# Side-chain edits to a minibinder against a DUF385 domain-containing protein

The starting design is a helical minibinder of 80 residues that lays its first two helices against a DUF385 domain-containing protein from a Myxococcales bacterium. Nothing here is measured: all structures and effects on binding are computed.

Target sequence: MIRSRTLSSIDSMNLALVRLLHIPVLHWLASAGLMTISLRGRRSGRSFRFPVGYHDQSDAVIVLVSDAKGRQWWRNFESPWPATLQIRGGARDMIGEVLDPGTAEFARRVGDFFARAAFLPRIFGVEFDPTRGLGQEQMKTLGDTAAAVRFRVVDSSEGGVD

Starting design: DFDEAIEKAFKIADILLEVLAKKLPELSPELAEKLLEFAGDFAIAVFFGGDEEEYRKFIEKFEKFVEENPELFEEVLEEN

In silico complex, binder last:
């Protein structure tokens, strides 16, 4: 709560400008980073290439999808499917797979992404406490509205085998 | 096509950021909020893997906004 009645005019103008800038969305985008994903559509056979936000979690690259019902590209990964990820100029051939919303892995991967990009929970319409993680209520909401795709190197091919 | 829509959307984002950087102190709160809304719409489309239709809707909305506010964009477009 602001107790700045003695500085009200200047503080009020600065506060309004901060609210109007809505820079958290831009900062959030820059914080999470963008990559280019290339994939061949599972049904169409057509090649697609487009930018998407990601989180590199060491053993996997995670992509979140808001309003998942209105978007189609992630459905290619409803079972394991290949894609090439271009991250910071390097191309990685990976296998993507949609995470089941009812699982501990979903909760961990999405929670870690939310902790890294603190404005994401608002976009998904959930309250998020990084110390407690995602509870059952948040998981139910996310299961209805969101998708998460996990990209990993194929285990049998472990990078550098070629 | 999809590649062209993405390219045009990114050019629009550059214009939007330049207007915000150069003119924000001069903008009414209403105009500033609308420009930030466009920035948010672009960020959402890019971050979650928007399709061609989503990019085209963003482009159409922005072009209409430019038509309604030509003074706001005239100097930025002339410098480019």
């Amino acid at each position: 709560m602001i107790r700045s009645r003695t500085l009200s005019s200047i503080d009020s103008m600065n506060l309004a400008l901060v609210r109007l800038l809505h820079i958290p969305v831009l900062h959030w985008l820059a914080s999470a980073g963008l990559m280019t994903i290339s994939l061949r559509g599972r049904r169409s056979g057509r090649s697609f290439r487009f930018p998407v936000g990601y989180h590199d979690q060491s053993d996997a690259v995670i992509v979140l999808v808001s309003d998942a019902k209105g978007r189609q590209w992630w459905r290619n990964f409803e079972s394991p499917w290949p894609a090439t990820l271009q991250i910071r100029g390097g191309a990685r051939d990976m296998i993507g797979e949609v995470l089941d919303p009812g699982t501990a892995e979903f909760a961990r991967r999405v929670g870690d992404f939310f902790a890294r990009a603190a404005f994401l929970p608002r976009i998904f319409g959930v309250e998020f406490d990084p110390t407690r993680g995602l509870g059952q209520e948040q998981m139910k909401t996310l299961g209805d509205t969101a998708a998460a795709v996990r990209f990993r190197v194929v285990d049998s091919s472990e990078g550098g085998v070629d | 096509d999809f590649d062209e829509a993405i390219e045009k959307a990114f050019k629009i984002a550059d214009i939007l950021l330049e207007v915000l950087a150069k003119k924000l102190p001069e903008l009414s709160p209403e105009l500033a909020e609308k420009l930030l809304e466009f920035a948010g719409d672009f960020a959402i489309a890019v971050f979650f893997g928007g399709d061609e239709e989503e990019y085209r809707k963003f482009i159409e909305k922005f072009e209409k906004f430019v038509e309604e506010n030509p003074e706001l964009f005239e100097e930025v477009l002339e410098e480019n």

From binder helix 1, F2, I6 and F10 cover target strand residues F50 and P51. At the end of helix 2, binder V46, F47 and F48 meet a largely hydrophobic surface formed by the target's strands and helices. Binder E54, in helix 3, forms a salt bridge with target R71.

## Round 1: F47M

Binder F47 touches target W28, A32, G53, F113 and L120, and shares a backbone hydrogen bond with G53. The short version for F47M: better predicted binding. Methionine keeps all of these contacts except A32, and binder D3 gains a salt bridge with target R49. A flexible hydrophobic chain may fit here more easily than a rigid ring. The variant becomes the running best.

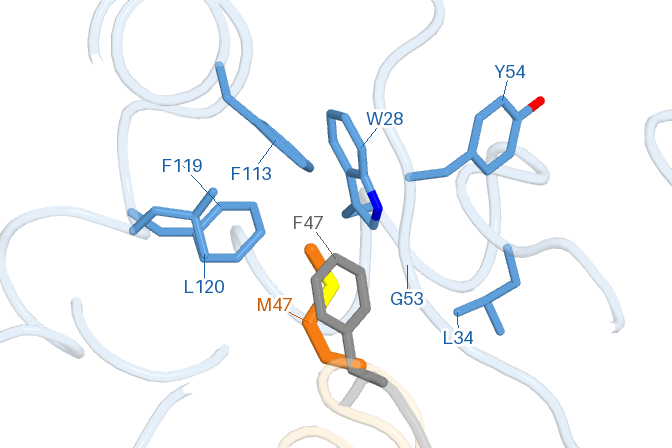
F47M beside target W28, G53, F113 and L120, with the old side chain gray, the new one orange and target residues blue. The close-ups each come from a single predicted structure, whose polar contacts are dashed; the description keeps to bonds found in a majority of the models.

## Round 2: I6A+L36F

Binder I6 rests on target F50 and P51, while L36 in helix 2 touches target V18 and H22, with a backbone hydrogen bond to the latter. If you make I6A+L36F, predicted binding drops sharply. A6 only grazes target P51, F36 lies against target R19, H22 and L26, and the binder shifts. Lost packing at position 6 and added bulk at 36 could each contribute.

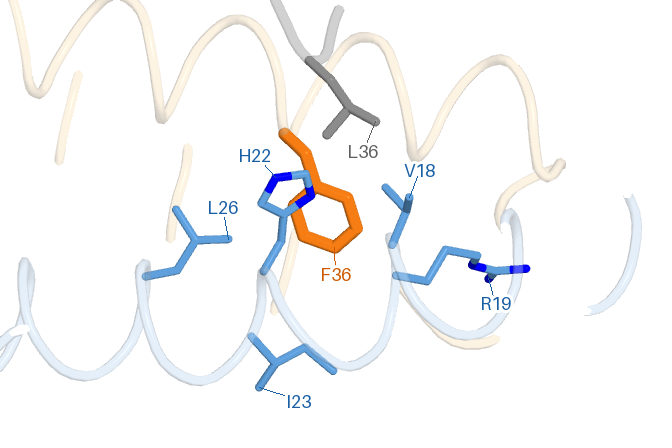
L36F with target V18, R19, H22 and L26.

## Round 3: L36I+M47H

Binder L36 sits against target V18 and H22, and M47 against target W28, G53, F113 and L120. Following L36I+M47H, the modelled complex is much less stable. The pose moves, and I36 retains only packing with H22. H47 keeps the backbone bond to G53 but trades F113 and L120 for target L29 and L34. A polar imidazole may be poorly suited to these nonpolar surroundings.

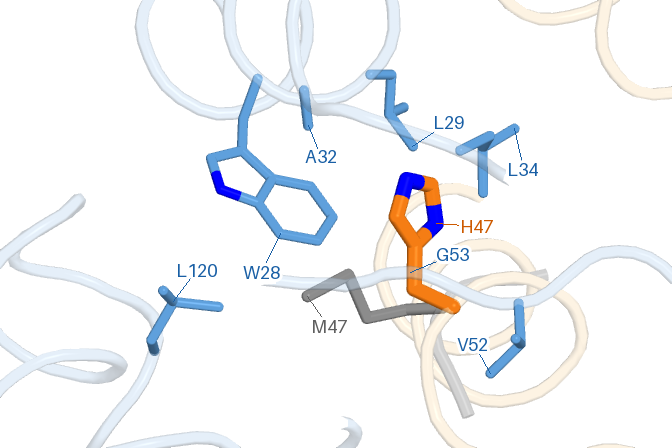
M47H among target W28, L29, L34, G53 and L120.

## Round 4: I6M+V46L

Binder I6 contacts target F50 and P51, and V46 nestles among target L29, L34 and P51. Once I6M+V46L is introduced, the predicted interaction weakens. M6 additionally reaches target R49, which loses its salt bridge to binder D3, and L46 keeps only L34. Leucine may be the wrong shape for the valine site, although the two edits cannot be separated.

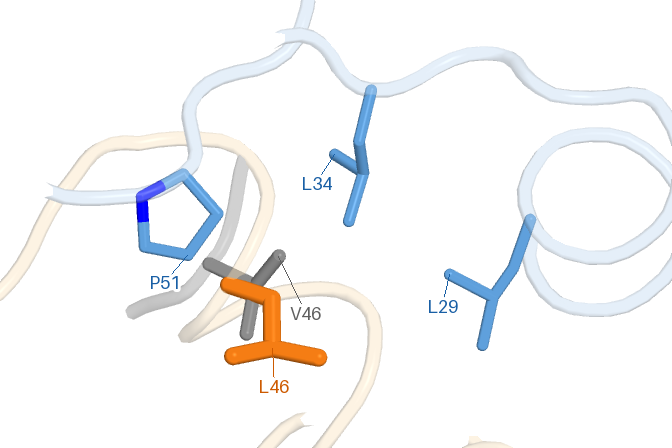
V46L with target L29, L34 and P51.

## Round 5: A32G+V46T

Binder A32 in helix 2 has no persistent target contact, whereas V46 touches target L29, L34 and P51. In short, A32G+V46T is predicted to reduce binding. G32 likewise makes no lasting contact. T46 gains a backbone hydrogen bond with target V52 but packs only against L34. A hydroxyl in a hydrophobic site could be costly, as could a helix loosened by glycine.

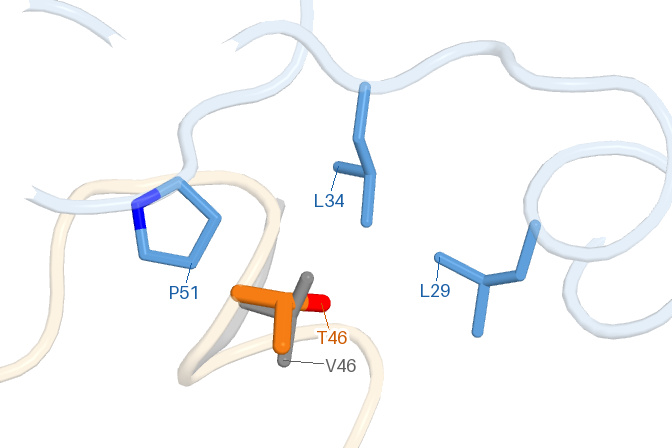
V46T beside target L29, L34 and P51.

## Round 6: V46M

Binder V46, between target L29, L34 and P51, now changes alone. With V46M, computed binding falls steeply. M46 keeps P51 and bonds through its backbone to target G53, but the binder shifts, losing its hydrogen bond from G49 to target W73 and its salt bridge to target R71. The site probably prefers a compact, nonpolar side chain, consistent with the leucine and threonine variants.

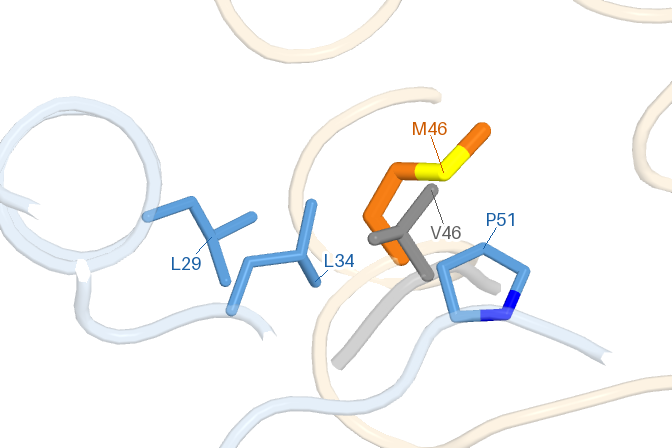
V46M and target L29, L34 and P51.

## Round 7: A13F+G50A

Binder A13 in helix 1 makes no stable contact, and binder G50, in the loop after helix 2, just brushes target R71. Following A13F+G50A, the complex is predicted to be more stable. F13 reaches target L26 and L29, binder F10 adds target L34, and A50 remains peripheral. Covering the leucines is a plausible source of the gain, though alanine may also stiffen the loop. Both edits join F47M in the running best.

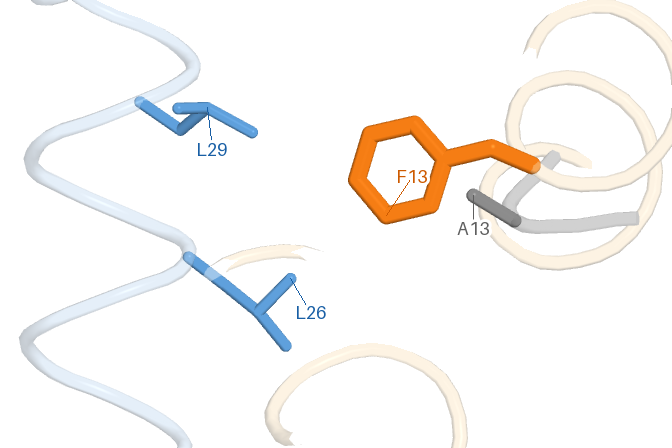
A13F with target L26 and L29.

## Round 8: F48V

Binder F48 occupies a pocket lined by target L64, V65, S66, L120, I123 and F124, and its backbone hydrogen-bonds to target W73. Once F48V is introduced, the modelled interaction weakens greatly. V48 touches only target S66 and R71, with a backbone bond to S66, and binder M47 loses its bond to target G53. Valine appears too short to fill the pocket.

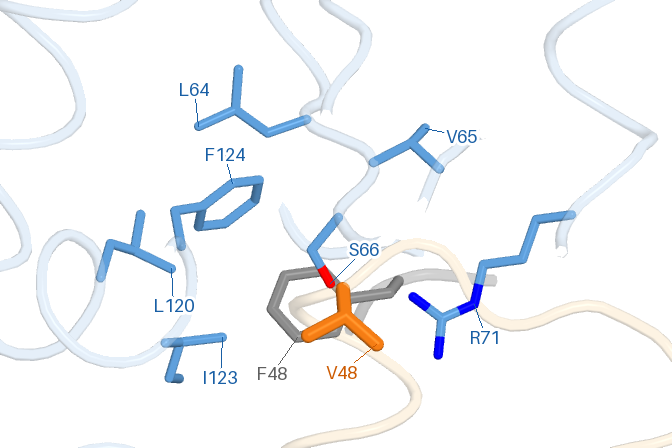
F48V among target L64, S66, R71, I123 and F124.

## Round 9: I6S+G40L

Binder I6 covers target F50 and P51, while G40 in helix 2 skims target H22, V25 and L26. The short version for I6S+G40L: much worse predicted binding. S6 holds no steady contact. L40 presses against H22 and V25, and binder D41 loses a hydrogen bond to H22. Serine probably gives up useful hydrophobic packing, and leucine may crowd closely spaced helices.

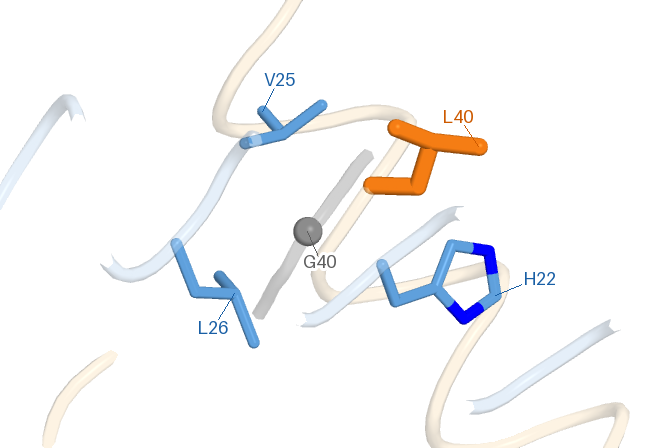
G40L beside target H22, V25 and L26.

## Round 10: F48K

Binder F48 spans target strand residues L64 to S66 and helical residues L120, I123 and F124. If you make F48K, binding is expected to go down. K48 retains S66 and I123 and forms a backbone bond with S66. Its methylene chain may partly replace the ring, which would explain a smaller penalty than with valine, but its charge is a poor match for the pocket.

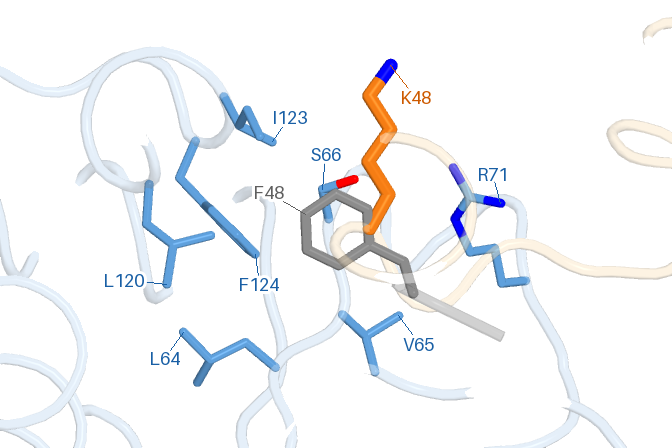
F48K with target L64, S66, L120, I123 and F124.

## Round 11: I6V+F48Y

Binder I6 lies on target F50 and P51, and F48 fills the pocket around target L64 and F124. Following I6V+F48Y, the predicted complex is far less stable. The binder cannot be placed reliably, so contacts offer no explanation. The pocket may not tolerate a buried hydroxyl, but the shorter side chain at position 6 could also matter.

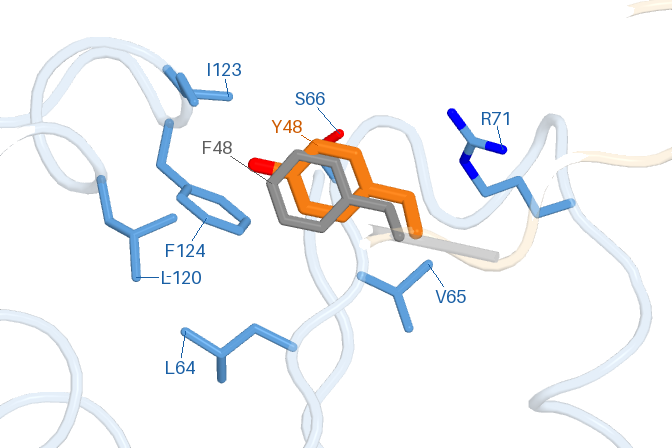
F48Y laid onto the earlier design's pose, with target L64, S66, I123 and F124.

## Round 12: F2M

Binder F2, at the start of helix 1, leans on target F50. Once F2M is introduced, the computed interaction persists essentially unaltered. M2 touches the same residue, suggesting that this contact does not require a ring. The running best keeps F2.

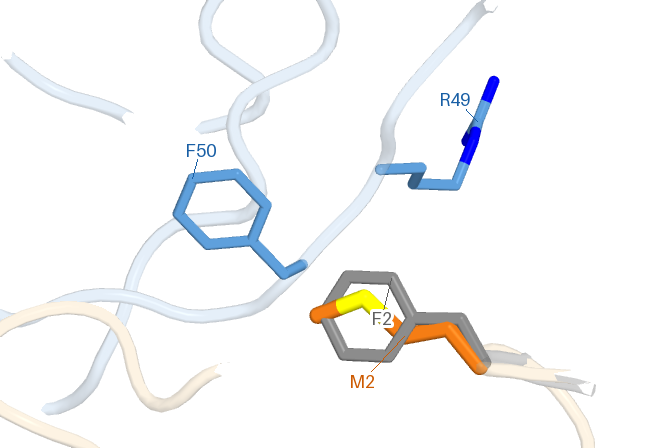
F2M beside target R49 and F50.

## Round 13: I44T+V46F

In helix 2, binder I44 touches target L21, V25 and I123, and V46 touches target L34 and P51. In brief, predicted binding is poorer with I44T+V46F. T44 merely grazes target R71, and F46 keeps only L34. Although binder M47 regains several contacts, these apparently do not offset lost hydrophobic packing at 44, excess bulk at 46, or both.

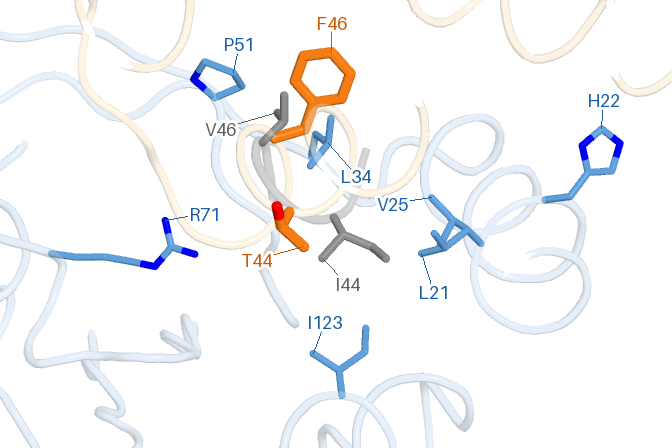
I44T+V46F with target L21, V25, L34, P51 and I123.

## Round 14: I44Y+G49M

Binder I44 meets target L21, V25 and I123, while loop residue G49 lightly contacts target F50, P51, V52, R71 and W73. If you make I44Y+G49M, predicted binding falls substantially. No dependable pose emerges from which to read new contacts. Both edits add bulk near the target, and the loop may need glycine's backbone freedom.

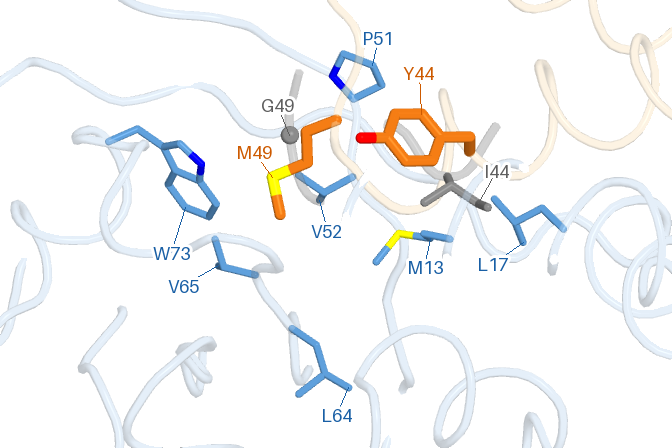
I44Y+G49M with target M13, L17, P51, V52 and W73.

## Round 15: L36I

Binder L36 now rests against target V18 and I23. Following L36I, the modelled complex is about equally stable. I36 keeps V18 and loses I23, a contact that seems dispensable, and the running best retains leucine. This points to M47H as the likelier liability in round 3, although the background design differs.

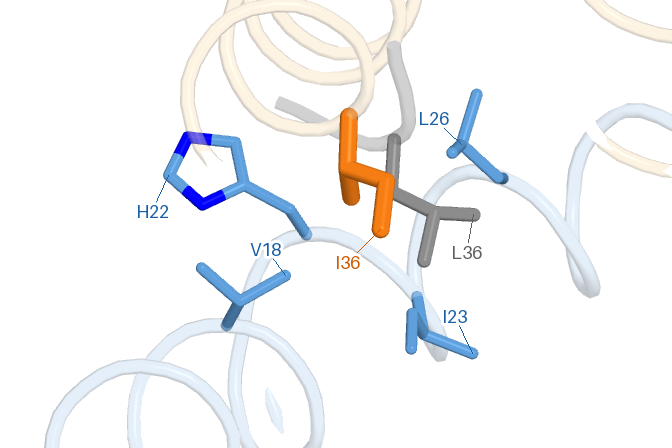
L36I beside target V18, H22, I23 and L26.

## The resulting design: A13F+F47M+G50A

The best design overall carries A13F+F47M+G50A. It is predicted to bind better than the starting design, and its interface is modelled with confidence.

Final sequence: DFDEAIEKAFKIFDILLEVLAKKLPELSPELAEKLLEFAGDFAIAVMFGADEEEYRKFIEKFEKFVEENPELFEEVLEEN

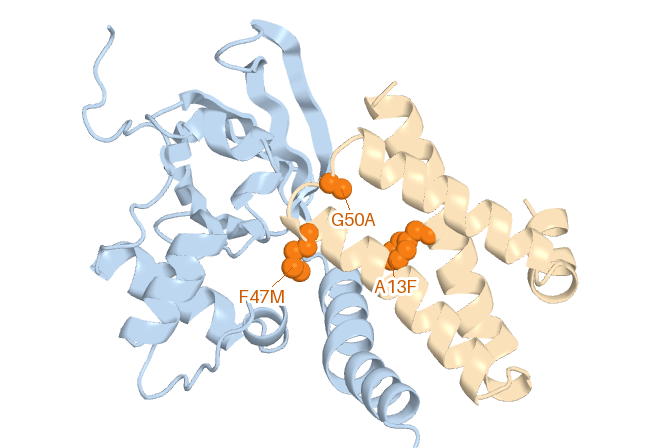
The final complex, with the target pale blue, the binder pale orange and the side chains changed by A13F+F47M+G50A as orange spheres.

## What the target wants from a binder

The predictions favor a hydrophobic interface centered on the end of binder helix 2. Phenylalanine at 48 fills the pocket between target L64 and F124, compact valine at 46 fits target L34 and P51, and flexible methionine at 47 lies against target W28 while bonding through its backbone to target G53. Binder I44 extends this surface, and D41 and E54 supply polar links to target H22 and R71, respectively.

On helix 1, the favored design keeps I6 and F10 over the target strands and adds an aromatic ring at 13 against target L26 and L29, a gain seen only together with G50A. Binder position 2 tolerates methionine, and position 36 tolerates isoleucine.

The predictions argue most directly against a small or charged residue at binder position 48 and a long one at 46. Paired edits suggest, less firmly, avoiding polar side chains at 6, 44, 46 and 47, tyrosine at 48, and added bulk at 36, 40, 44 and 49.